Scientist: The target is an IPExxxVDY family protein with this sequence: MCHFKIINRTSNGFLLFCPKRNLYNVSFNNLTFNFDPSEMFSFISFLDKIDTNYWEKEYENSIYEKKIPIPTLQSNFIILLNRNELNELRILLDFKTLKQLLKSGEINYKIIYN

The starting design is a 64-residue minibinder: DLRALFQALQELHDKVASTQYRLYEAYEETGDEGLEEAIEKFDKIEKTIMRIMQKLMKMMFDEF

Backbone model:
Amino acid sequence: MCHFKIINRTSNGFLLFCPKRNLYNVSFNNLTFNFDPSEMFSFISFLDKIDTNYWEKEYENSIYEKKIPIPTLQSNFIILLNRNELNELRILLDFKTLKQLLKSGEINYKIIYN
Amino acid sequence: DLRALFQALQELHDKVASTQYRLYEAYEETGDEGLEEAIEKFDKIEKTIMRIMQKLMKMMFDEF
């Protein structure tokens, strides 16, 4: 049985950790993801490098109000977020100063820093 | 096809990022400047992959 600990919380999401399984659970709106630490790092790094301005400009006249595509492992399934949702998700996953380190190109050793 | 290429790039991105995580762990243990330099090079590789994936996503999404 996984006894999740709450790591972080936002208006529309929460981040849980199960020490027994070394597993993160990310809940955001109607989406739930399970990540090991390596997958979590990969996801955070991907989100940090999304060029929001590019997507908003390219699809400013699109019928879709949410313009930022987040790919999934299913080739026929893409999650759409708006800027506010992506920013909130980045904040939810930045429970240490990870976002600042990724922007500077530095490594993520502060995630494990006390 | 574009979908297959995109999926391969997703897998490559995930592998590059996971390797960078392991390099980070090794750098934490040793403080070796060679590992720090490798981490920075992997960040540049990831950025390149992201630019290619962005281009492919636009091409695939423009079919709507």

Where does it sit?

Colleague: All structures and outcomes here are predictions, with no experiment behind them. The binder's first helix meets target S38, F41, S42, F46, P71 and T72. Its second runs from target S45 and K49 across W55 and Y59 to Y64 and L80.

Scientist: What does the swap M57Q do in the second helix?

Colleague: The modelled interface is about as good, so the start remains the current lead. Methionine touches target W55 and P71; glutamine keeps only W55. Elsewhere, binder R3 gains target S75, which may offset the loss.

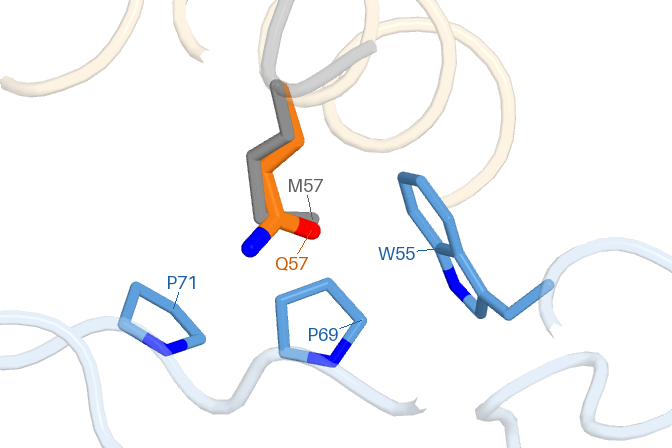
M57Q beside target W55, P69 and P71, with the old side chain gray, the new one orange and target residues blue. The close-ups each come from a single predicted structure, whose polar contacts are dashed; the text counts only contacts that most of the models share.

Scientist: And Y21F/Y27N/Q54L?

Colleague: That design is a poorer predicted binder and is dropped. Binder Y21 originally rests on target S38 and F41, and Q54 on target Y54 and W55, while Y27 has no lasting contact. The variant cannot be placed reliably, so contacts cannot tell us which swap is responsible.

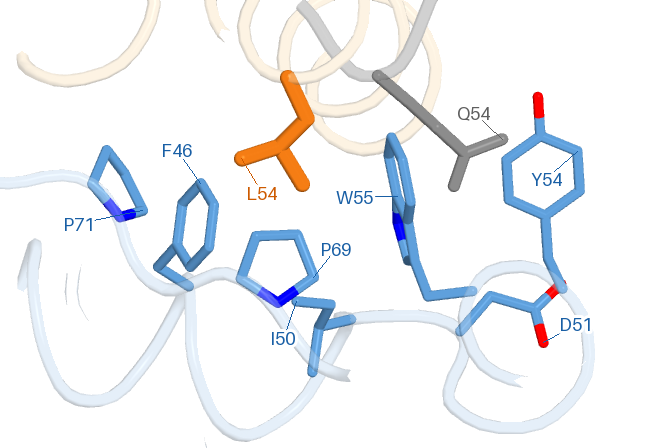
Q54L near target F46, Y54 and W55.

Scientist: What about E40L, in the second helix?

Colleague: The modelled interface improves, making this the current lead. Neither side chain steadily touches the target. Binder M57 gains target P69, while binder D14 loses its hydrogen bond to target S42. Leucine may act through the helix itself, but the contacts don't explain the gain.

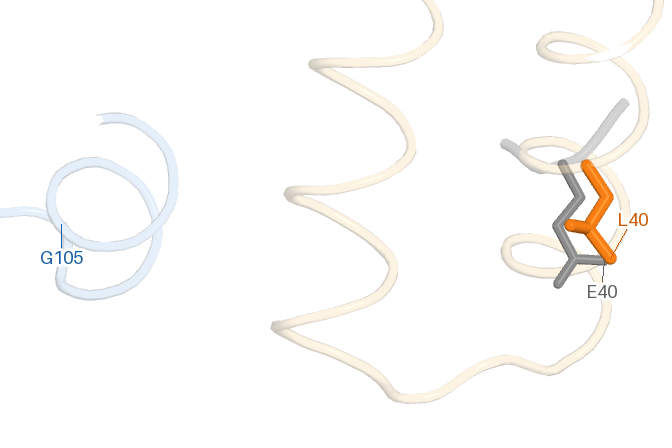
E40L shown with target G105.

Scientist: How does M57L fare?

Colleague: It is expected to be a much weaker binder. Methionine lies against target W55, P69 and P71, whereas the leucine design finds no dependable placement. Since glutamine is tolerated in the starting design, this position may need a flexible chain without leucine's branching more than it needs hydrophobicity.

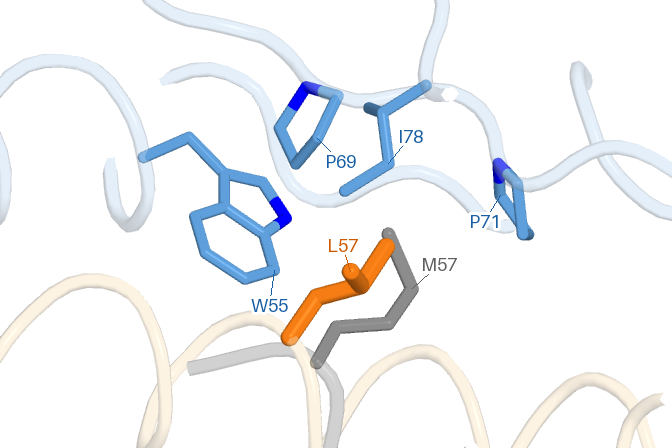
M57L among target W55, P69, P71 and I78.

Scientist: What happens with Q10H/Q54I/K58R/F61M?

Colleague: The modelled interface deteriorates sharply. In the current lead, binder Q10 grazes the target's P71 loop, while binder Q54, K58 and F61 cover target Y54, W55, Y59, Y64 and L80. K58 also forms a salt bridge with target E58. Disturbing that largely aromatic patch could be costly, but the new pose is too uncertain to read, and no swap is isolated.

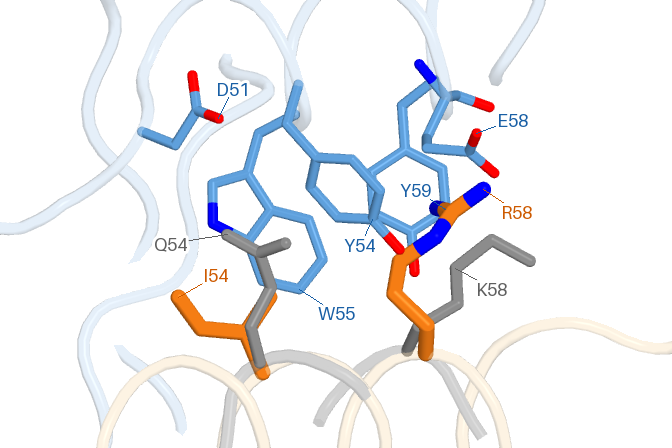
K58R and Q54I, overlaid on the earlier design's pose, near target Y54, W55, E58 and Y59.

Scientist: And M53L, in the second helix?

Colleague: It gives a poorer predicted binder, so methionine stays. M53 presses against target F46, which leucine only brushes. The shorter reach may leave that ring less well covered.

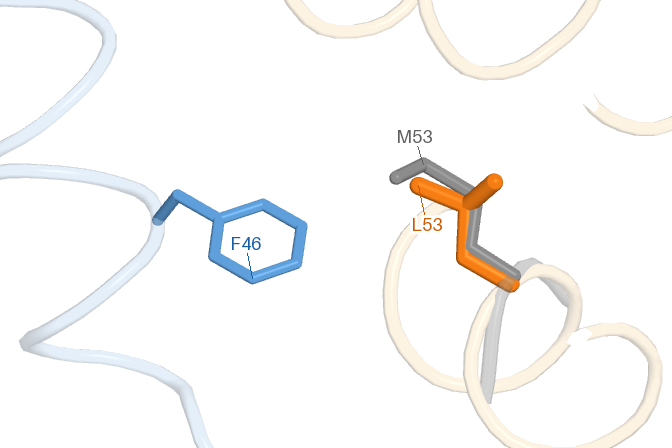
M53L beside target F46.

Scientist: What comes of H13F/Y21F/D43N?

Colleague: This design is expected to be a stronger binder and becomes the current lead. On the first helix, H13 touches target F46, while F13 spans target S45, F46 and K49. Y21 touches target F41, while F21 adds target P37, S38, L101 and L102. On the second helix, N43 replaces the salt bridge to target K49 with a hydrogen bond.

Binder D14 also regains target S42, and binder Y24 and I39 reach target I111, though M57 loses target P69. Broader nonpolar packing plausibly helps, but the three swaps cannot be credited separately.

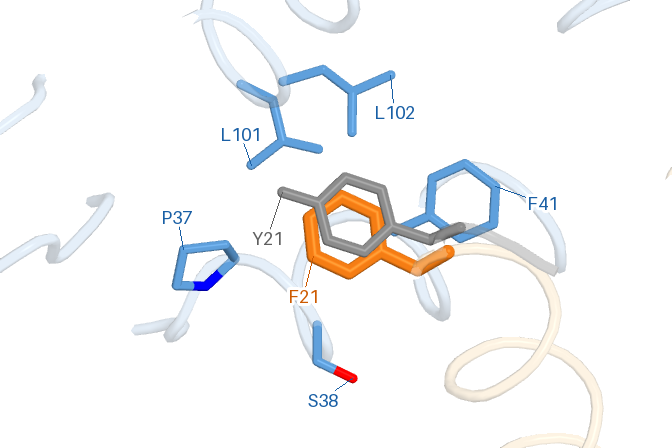
Y21F with target P37, S38, F41, L101 and L102.

Scientist: How about D14N/K15A/F21Y, all in the first helix?

Colleague: Predicted binding is essentially unchanged, and the current lead stands. N14 only skims target S42, where aspartate makes a hydrogen bond, and position 15 has no steady contact either way. Y21 keeps target P37, S38 and F41 but loses L101 and L102, and binder I39 leaves target I111. Those lost contacts seem dispensable here.

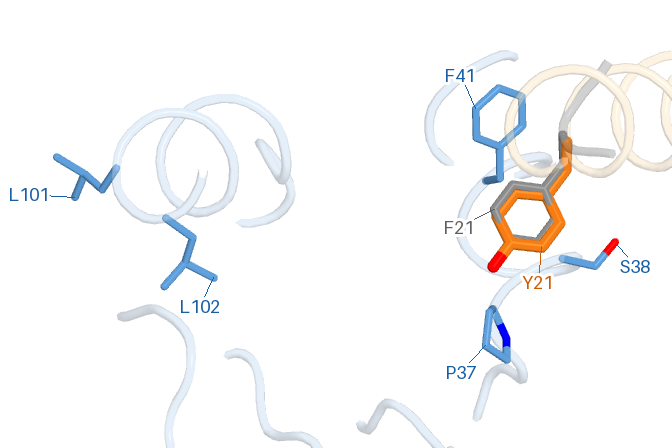
F21Y with target P37, S38, F41, L101 and L102.

Scientist: What does F13Y do?

Colleague: It makes a far poorer predicted binder. Phenylalanine lies against target S45, F46 and K49. Tyrosine keeps F46 and hydrogen-bonds to S45 and the backbone of both, but the pose shifts, and binder Y24 and I39 lose target I111. The added hydroxyl apparently fits only by displacing the binder, so new hydrogen bonds need not mean a better interface.

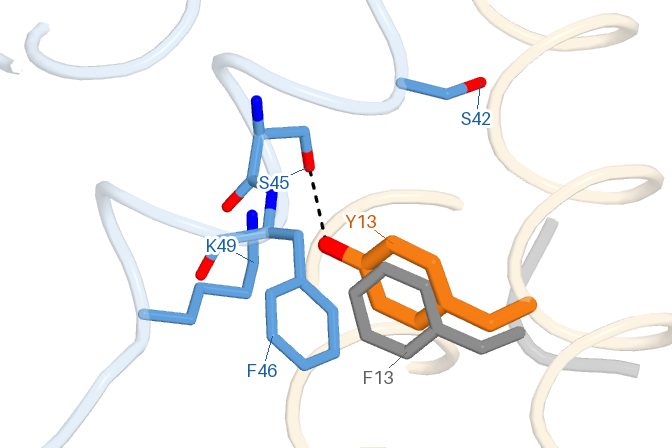
F13Y against target S42, S45, F46 and K49.

Scientist: And K47D, in the second helix?

Colleague: The modelled interface improves, and the swap is kept. Binder K47 lies against target K49, putting positive charges together, whereas aspartate forms a salt bridge with it. That likely outweighs losing binder N43's hydrogen bond to the same lysine and the contacts of binder Y24 and I39 with target I111.

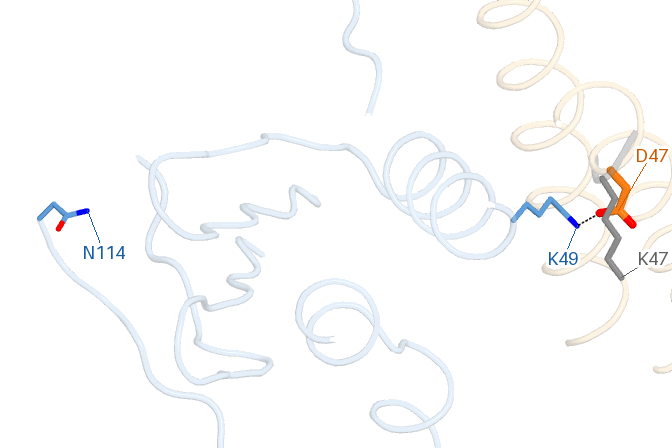
K47D with target K49 and N114.

Scientist: What does M53L do in this background?

Colleague: Here it yields a better predicted binder and joins the current lead. Leucine again trades methionine's packing on target F46 for a glancing touch, but now binder F64 gains target N76. The local contacts don't explain the reversal. Perhaps binder F13, which now also covers target F46, changes what position 53 needs to do.

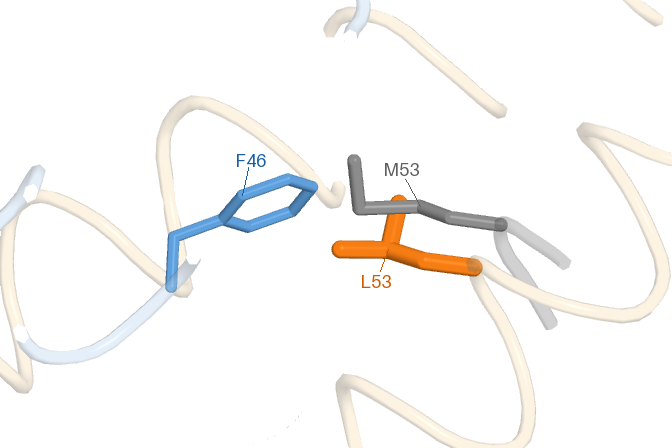
M53L beside target F46.

Scientist: What about R3Y/Q7R/Q20E/Y24R, along the first helix?

Colleague: The design is expected to be a stronger binder, so all four carry forward. Where R3 touches target S75, Y3 lies along target Q74 and S75 and hydrogen-bonds to the backbone of T72, L73 and Q74. Binder position 7 still has no stable contact, and E20 meets target F41 as glutamine does. R24 also settles on F41, replacing tyrosine's faint contact with target K96.

In addition, binder A17 gains target F41, and binder S18 and E46 hydrogen-bond to target S38 and S45, respectively. Anchoring the loop is an appealing explanation, but the gain belongs to the set.

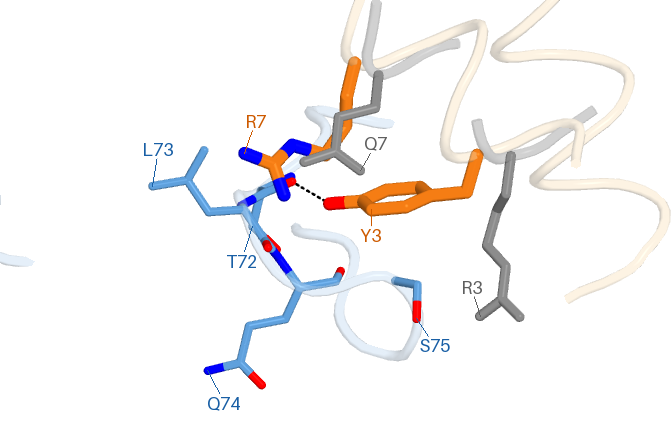
R3Y and Q7R near target T72, L73, Q74 and S75.

Scientist: How does S18D compare?

Colleague: The modelled interface holds level, and serine is retained. Both side chains hydrogen-bond from the first helix to target S38, suggesting that either small polar residue serves.

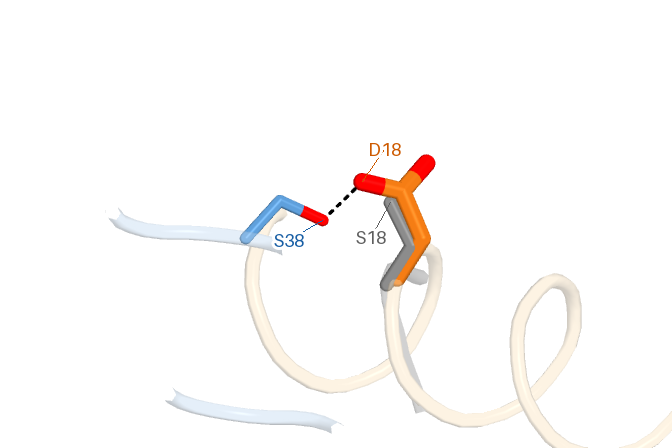
S18D beside target S38.

Scientist: And E46D, in the second helix?

Colleague: It is a comparable predicted binder, so the current lead keeps glutamate. The shorter aspartate still touches target K49 but loses the hydrogen bond to target S45. Binder D14's bond to target S42 and M57's contact with target P71 also go, apparently at little cost.

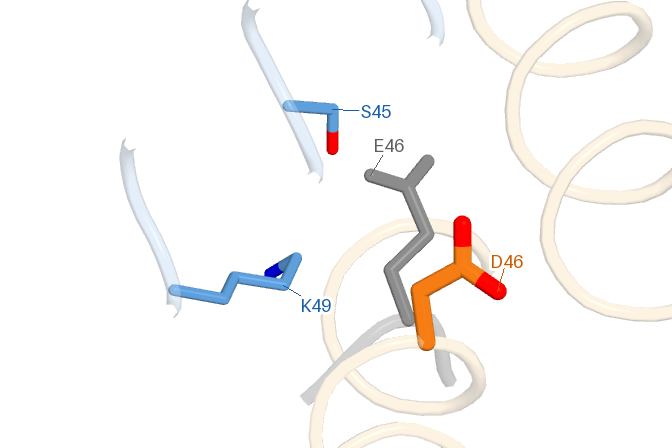
E46D with target S45 and K49.

Scientist: What happens with F13V?

Colleague: The modelled interface deteriorates greatly. Valine holds none of phenylalanine's contacts with target S45, F46 and K49. Binder S18 loses its bond to target S38, N43 its backbone bond with target K49, and M50 its contact with target I50. Valine is probably too small to fill this space, loosening the surrounding interface too.

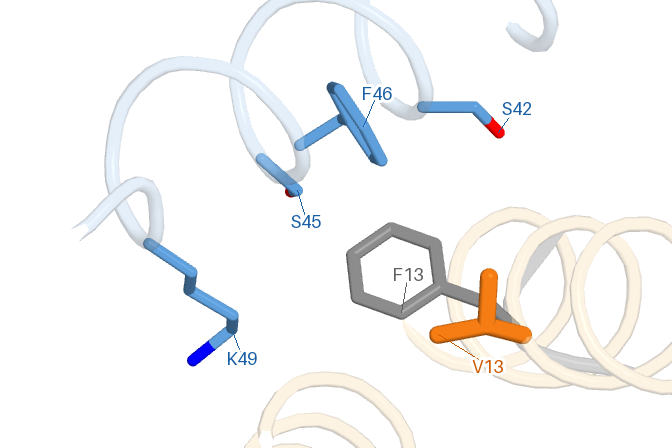
F13V against target S42, S45, F46 and K49.

Scientist: And Y3D/F21E/E46I/L53Y?

Colleague: That is expected to be a much weaker binder. D3 bonds to target S75 instead of the backbone from T72 to Q74. E21 keeps target F41 but loses P37 and S38, and I46 keeps target K49 without the bond to S45. Binder Y53 does pack against target F46, and M60 gains target S75 and I78, but binder F6, F13 and A17 lose target P71, K49 and F41, respectively. Replacing two rings with acids may be the trouble, though the effects are entangled.

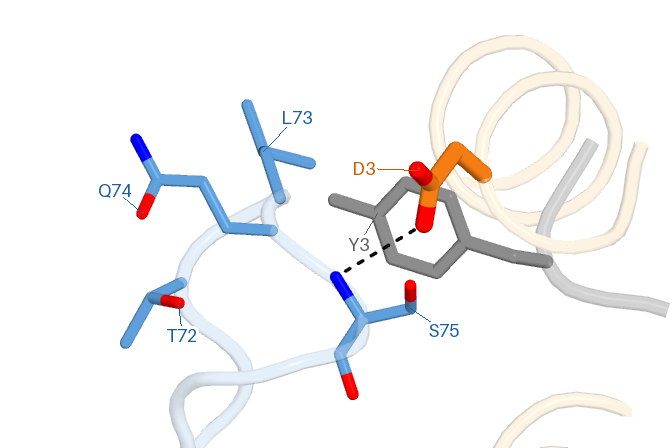
Y3D near target T72, L73, Q74 and S75.

Scientist: What does F6R do in the first helix?

Colleague: It is a poorer predicted binder and is set aside. Arginine keeps phenylalanine's contact with target P71 and adds a hydrogen bond to the T72 backbone. However, binder Y3 loses its bonds to target T72 and Q74, and its packing on Q74. The two binder side chains may compete for the loop.

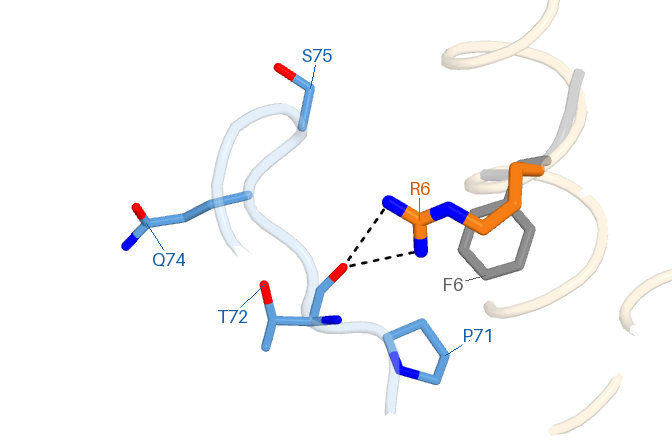
F6R with target P71, T72, Q74 and S75.

Scientist: How about A17S, on the same helix?

Colleague: The modelled interface deteriorates, so alanine stays. Serine still touches target F41 and S42 and adds a hydrogen bond to S45, but binder D14 and E46 lose their bonds to target S42 and S45. The hydroxyl seems to disrupt existing pairings.

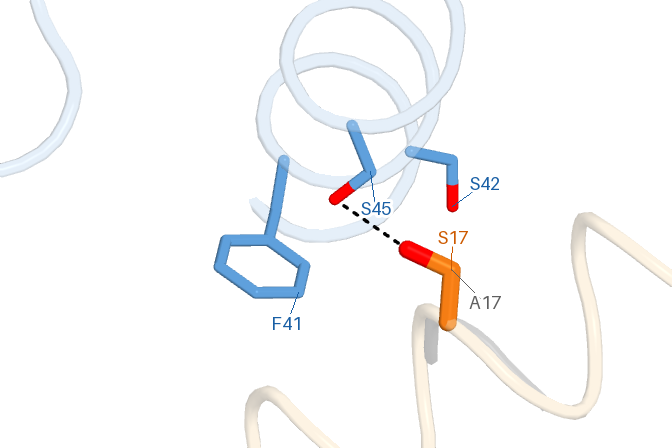
A17S among target F41, S42 and S45.

Scientist: Which design is best overall?

Colleague: The one carrying R3Y/Q7R/H13F/Q20E/Y21F/Y24R/E40L/D43N/K47D/M53L, a far better predicted binder than the start, with a confidently modelled interface: DLYALFRALQELFDKVASTEFRLREAYEETGDEGLEEAILKFNKIEDTIMRILQKLMKMMFDEF

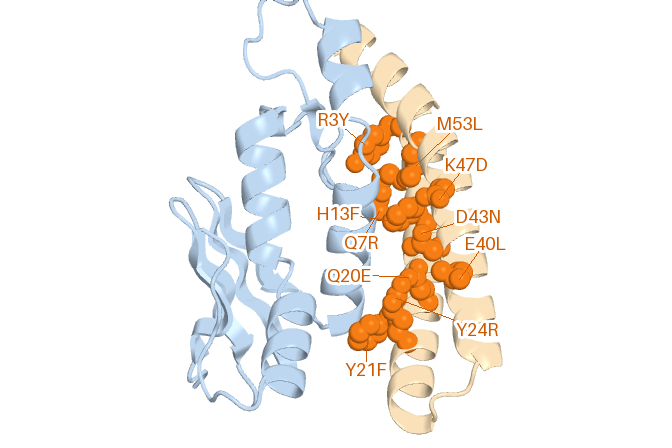
The final complex, with the target pale blue, the binder pale orange and side chains changed from the start as orange spheres.

Scientist: So what does this target want from a binder?

Colleague: On the first helix, the predictions favor phenylalanine at 13 against target S45, F46 and K49, alanine at 17, and phenylalanine at 6 on target P71. They also favor designs with tyrosine at 3 along the target's T72 to S75 loop and an aromatic ring at 21 over target F41, though that evidence comes from combined swaps.

On the second helix, they favor aspartate at 47 opposite target K49 and a flexible chain such as methionine at 57 against target W55. Leucine helps at 40, and at 53 depending on the background. Binder Q54, K58 and F61 cover the target's aromatic patch, although none is tested alone. Binder positions 18 and 46 tolerate aspartate.

The predictions argue against tyrosine or valine at 13, leucine at 57, and polar swaps at 6 or 17 that gain a hydrogen bond at their neighbors' expense.